Student: Which surface does this minibinder cover on its target, a stress-response A/B barrel domain-containing protein from Talaromyces?

Target: MSVTHCLFLKFKPDSEVSREVKAKTYLDLLGLKENCRHPDTGKPYMLSIKGGMDNSVEEGGSKGMTHGFVMEFASVEDRNYYIHEDPHHLRLEDQIRAIMEDGVAVDFTPTIFYDWASKDDNGTKINGSKANGKK

Starting binder: DFEEQLKEFLEHFKAQIDEMKAENEKEPDEEQAKEIASLEDLYEEVKPKAKELIRRNRRRRRDDDDDDDDD

Tutor: The site is mostly helical, running from target Arg19 to Asn35, with nearby loops and a strand from Ile49 to Gly51. The starting binder has no reliable pose there. All structures and outcomes here are model predictions, so experiments could disagree.

Student: What does tyrosine in place of Ser38 do, in the binder's second helix?

Tutor: It comes out behind in the prediction. Neither version has a reliable pose, so contacts cannot explain why.

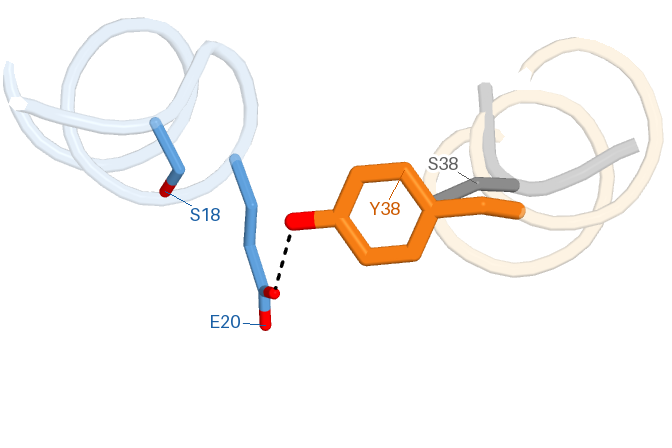
Tyrosine in place of binder Ser38 near target Ser18 and Glu20, with the old side chain gray, the new orange and target residues blue. The close-ups each come from a single predicted structure, whose polar contacts are dashed; the description keeps to bonds found in a majority of the models.

Student: And phenylalanine in place of Glu35, on the same helix?

Tutor: Predicted affinity falls. An acid becomes an aromatic ring, but the binder's placement stays uncertain.

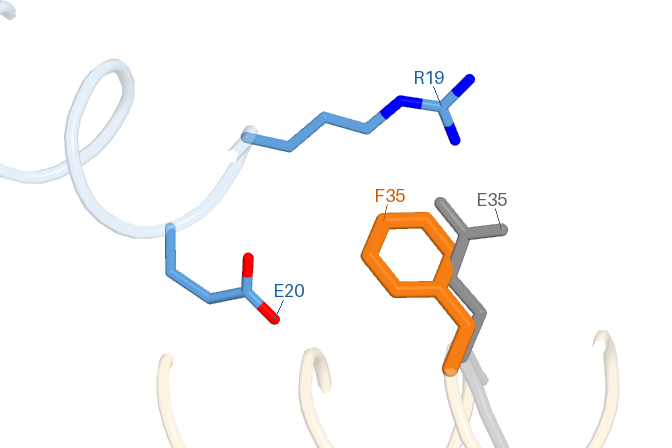
Phenylalanine in place of binder Glu35, with target Arg19 and Glu20.

Student: What about asparagine in place of Phe9, in the first helix?

Tutor: The modelled interaction gets weaker, again without a trustworthy pose to interpret.

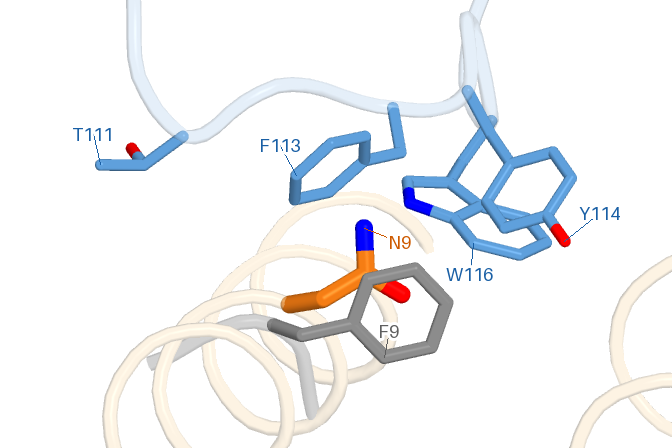
Asparagine in place of binder Phe9, the old binder overlaid on the new pose, with target Thr111, Phe113, Tyr114 and Trp116.

Student: Tryptophan in place of Phe13, a turn further along?

Tutor: Predicted affinity is lower. The larger ring leaves the pose unresolved, and the starting sequence remains the working design.

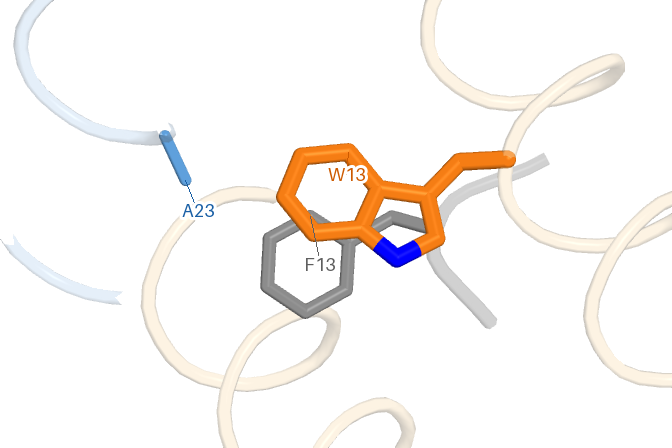
Tryptophan in place of binder Phe13, with target Ala23.

Student: How does threonine in place of Arg60 fare, late in the second helix?

Tutor: It comes out far ahead in the prediction and becomes the working design. A credible pose appears, with Thr60 hydrogen bonding to target Glu34 and Arg37 and resting against Pro44. A short hydroxyl side chain probably fits where a long positive one would crowd or repel Arg37.

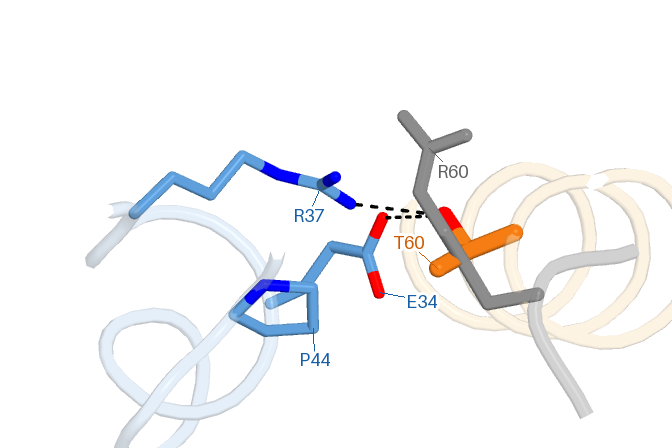
Threonine in place of binder Arg60, with target Glu34, Arg37 and Pro44.

Student: And arginine in place of Glu35?

Tutor: That is predicted to destabilize the complex. Glu35 forms a salt bridge with target Arg19, whereas arginine finds no lasting partner. Reversing the charge likely removes that attraction.

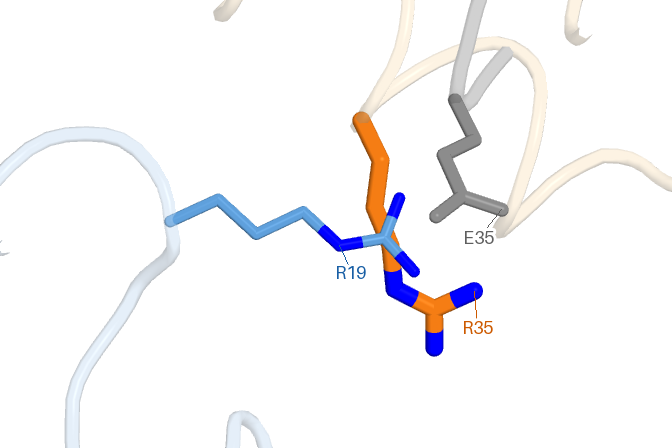
Arginine in place of binder Glu35, with target Arg19.

Student: What happens with glutamine in place of Phe9?

Tutor: Predicted affinity falls sharply. Phe9 lies against target Leu27 and Leu30, and with glutamine the pose becomes unreliable altogether. A polar amide seems a poor partner for those leucines.

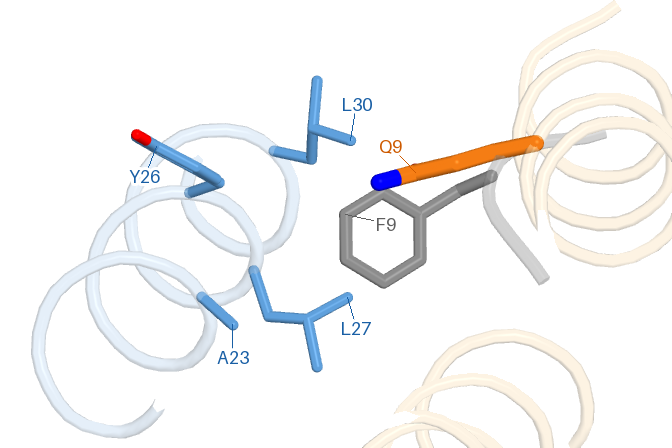
Glutamine in place of binder Phe9, with target Ala23, Tyr26, Leu27 and Leu30.

Student: Methionine in place of Arg56, in the second helix?

Tutor: Predicted affinity rises, and the mutation is kept. Arg56 leans on target Glu34 and hydrogen bonds to Asn35, while methionine retains only the Glu34 packing. Perhaps a nonpolar chain covers that glutamate's carbons at less cost in shedding water.

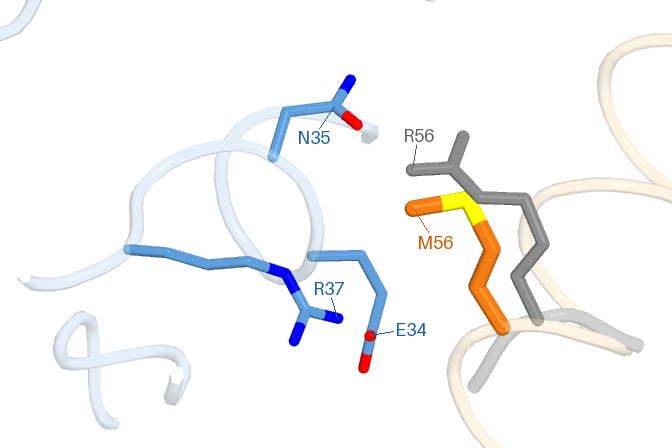
Methionine in place of binder Arg56, with target Glu34, Asn35 and Arg37.

Student: What does valine in place of Thr60 do?

Tutor: The modelled interaction gets weaker. Valine still touches target Pro44 but cannot hydrogen bond to Glu34 or Arg37. Elsewhere, binder Leu42 leaves target Lys24, and binder Lys49 nears that like charge. Since valine and threonine are similar in shape, the hydroxyl appears to matter.

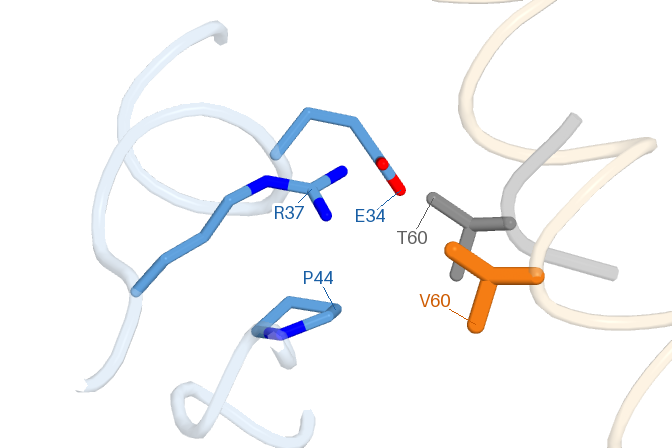
Valine in place of binder Thr60, with target Glu34, Arg37 and Pro44.

Student: And tyrosine in place of Phe2, at the start of the first helix?

Tutor: This is predicted to stabilize the complex, so it joins the working design. The ring keeps its contacts with target Leu30, Lys33, Glu34 and Ile49, and the new hydroxyl hydrogen bonds to the Leu30 backbone. Adding that bond without sacrificing packing plausibly explains the gain.

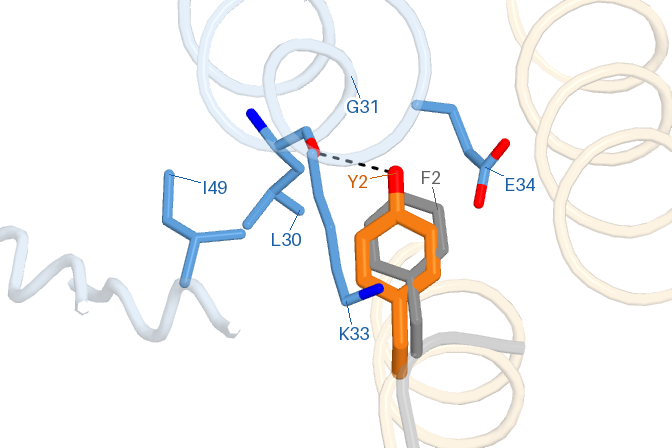
Tyrosine in place of binder Phe2, with target Leu30, Gly31, Lys33, Glu34 and Ile49.

Student: Lysine in place of Asn57, in the second helix?

Tutor: Predicted affinity is much lower. Asn57 packs and hydrogen bonds with target Glu34. Lysine still packs there and bonds through its backbone, but brings positive charge close to target Lys33, a likely source of repulsion. Binder Ala50 also loses target Leu27, and a new salt bridge from binder Asp64 to target Lys43 does not compensate.

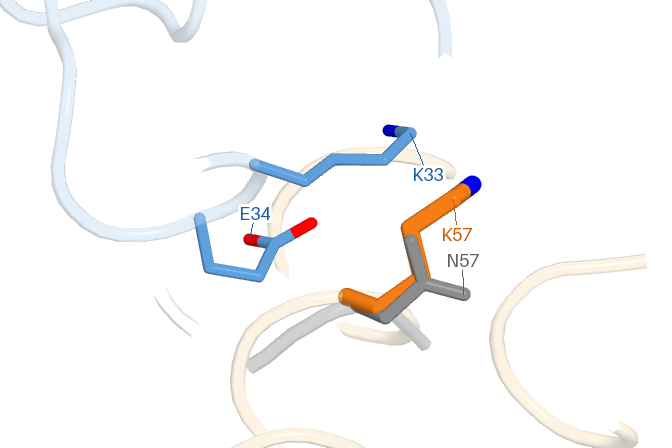
Lysine in place of binder Asn57, with target Lys33 and Glu34.

Student: How about tyrosine in place of Phe9?

Tutor: It comes out behind in the prediction. Phe9 now touches target Tyr26, Leu27 and Leu30, and tyrosine holds only the leucines. Unlike at binder position 2, the hydroxyl gains no hydrogen bond to the target and may displace the ring.

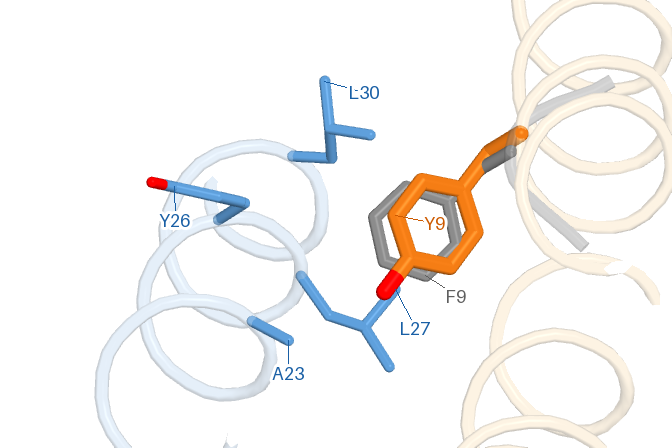
Tyrosine in place of binder Phe9, with target Ala23, Tyr26, Leu27 and Leu30.

Student: Glutamate in place of Ala50, midway along the second helix?

Tutor: The modelled interaction gets far weaker. Alanine sits against target Leu27, while glutamate makes no stable contact. Other contacts shift too, with binder Tyr2 losing its Leu30 hydrogen bond and its Ile49 packing. A larger, charged group beside a leucine probably forces the binder to move.

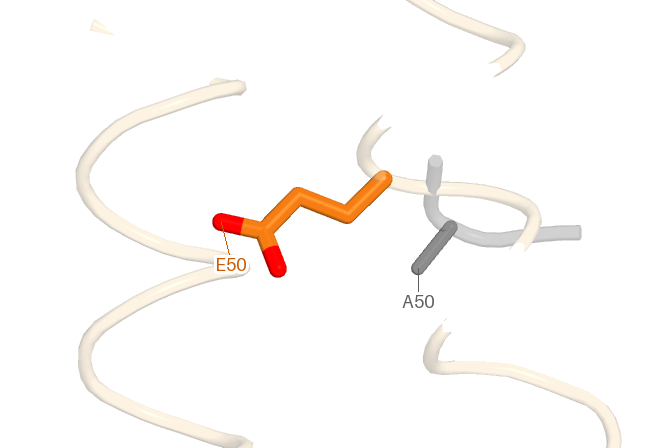
Glutamate in place of binder Ala50, the old binder overlaid on the new pose, with no target residue near enough to draw.

Student: And methionine in place of Phe9?

Tutor: Predicted affinity falls. Methionine keeps target Leu27 but loses Tyr26 and Leu30, while binder Leu42 and Ala50 also lose their packing. Being hydrophobic is apparently not enough without the broad ring.

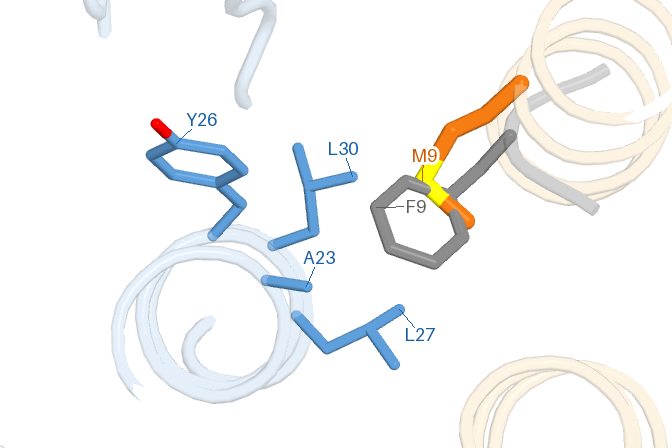
Methionine in place of binder Phe9, with target Ala23, Tyr26, Leu27 and Leu30.

Student: What does isoleucine in place of Leu39 do, in the second helix?

Tutor: It comes out far behind in the prediction. Leucine only grazes target Arg19, and isoleucine grazes Arg19 and Glu20, so the contacts do not explain it. Branching nearer the backbone might disturb the binder's own helix packing.

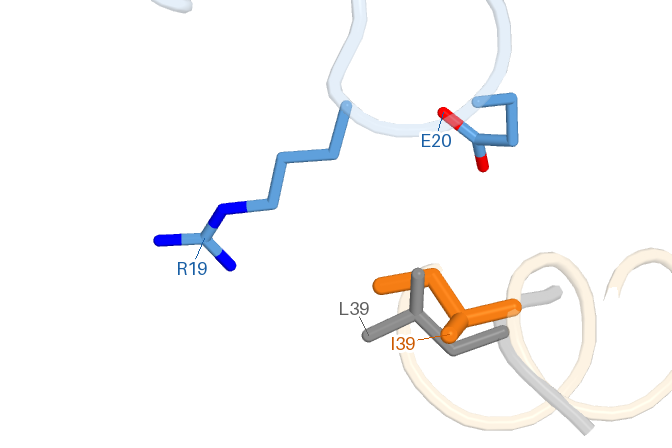
Isoleucine in place of binder Leu39, with target Arg19 and Glu20.

Student: Glutamine in place of Met56?

Tutor: Predicted affinity is lower. Both pack against target Glu34, and binder Leu53 even gains contact with it, so lost packing is no explanation. With arginine also trailing methionine, this position seems to prefer a nonpolar chain.

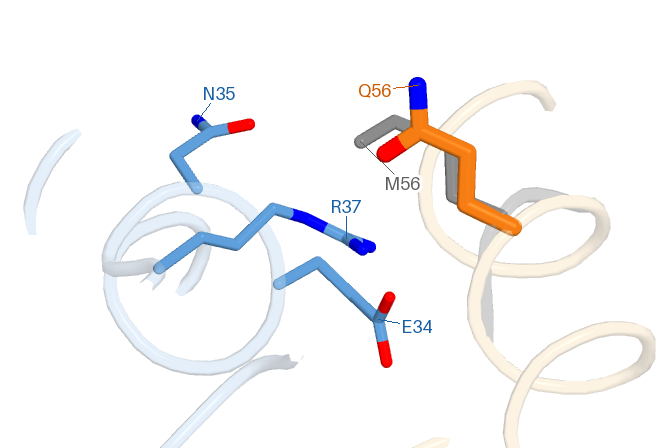
Glutamine in place of binder Met56, with target Glu34, Asn35 and Arg37.

Student: And serine in place of Phe9?

Tutor: That is predicted to destabilize the complex. Serine loses target Tyr26, Leu27 and Leu30, presumably being too short to reach them. Binder Lys49 moves onto Leu27 and binder Glu45 onto Lys24, without making up the difference.

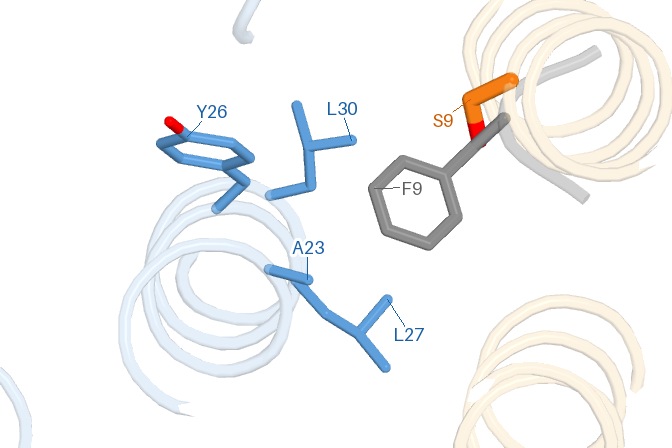
Serine in place of binder Phe9, with target Ala23, Tyr26, Leu27 and Leu30.

Student: What about leucine in place of Val46, in the second helix?

Tutor: The modelled interaction gets stronger, and the mutation is carried forward. Valine only brushes target Lys24 and Leu27, whereas leucine packs against both, suggesting its extra length fills a gap. Binder Phe13 also meets target Ala23, and Leu39 meets Glu20. The gain comes although binder Leu53 leaves Leu27 and Glu35 trades its Arg19 salt bridge for a position near the like-charged Glu20.

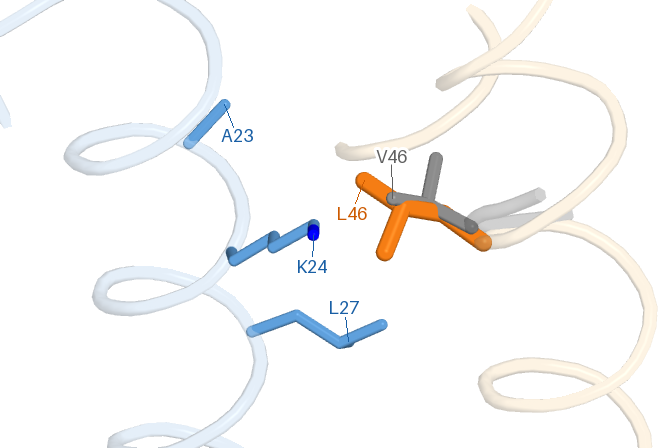
Leucine in place of binder Val46, with target Ala23, Lys24 and Leu27.

Student: Which design is best overall?

Tutor: The one combining Tyr2, Leu46, Met56 and Thr60. It comes out far ahead of the start in the prediction, with a confidently modelled interface.

Final binder: DYEEQLKEFLEHFKAQIDEMKAENEKEPDEEQAKEIASLEDLYEELKPKAKELIRMNRRTRRDDDDDDDDD

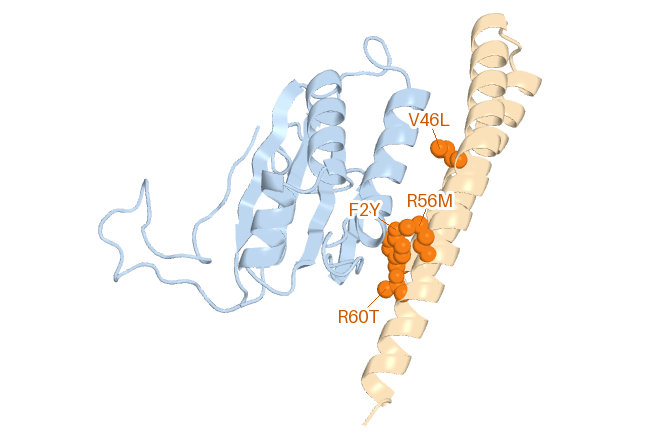
The final complex, with the target pale blue, the binder pale orange and side chains that differ from the start as orange spheres.

Student: So what does this target want from a binder?

Tutor: The predictions favor nonpolar cover over target Tyr26, Leu27 and Leu30. Binder Phe9 spans that patch and beats every replacement tried, while Leu46 reaches Leu27 and Lys24. Binder Tyr2 supplies both a ring and a hydrogen bond to the Leu30 backbone.

Around target Glu34, they favor uncharged side chains: nonpolar Met56 for packing, and Asn57 and Thr60 for hydrogen bonds. In the final model, binder Gln5 also bonds to the target's Ile49 backbone, Ser38 bonds to Glu20, and Glu45 forms a salt bridge with Lys24.

They disfavor positive charge at binder positions 57 and 60, near target Lys33 and Arg37, and arginine at position 35. They also argue against glutamate for the small Ala50 and isoleucine for Leu39, a reminder that even a conservative mutation with little target contact can carry a large predicted cost.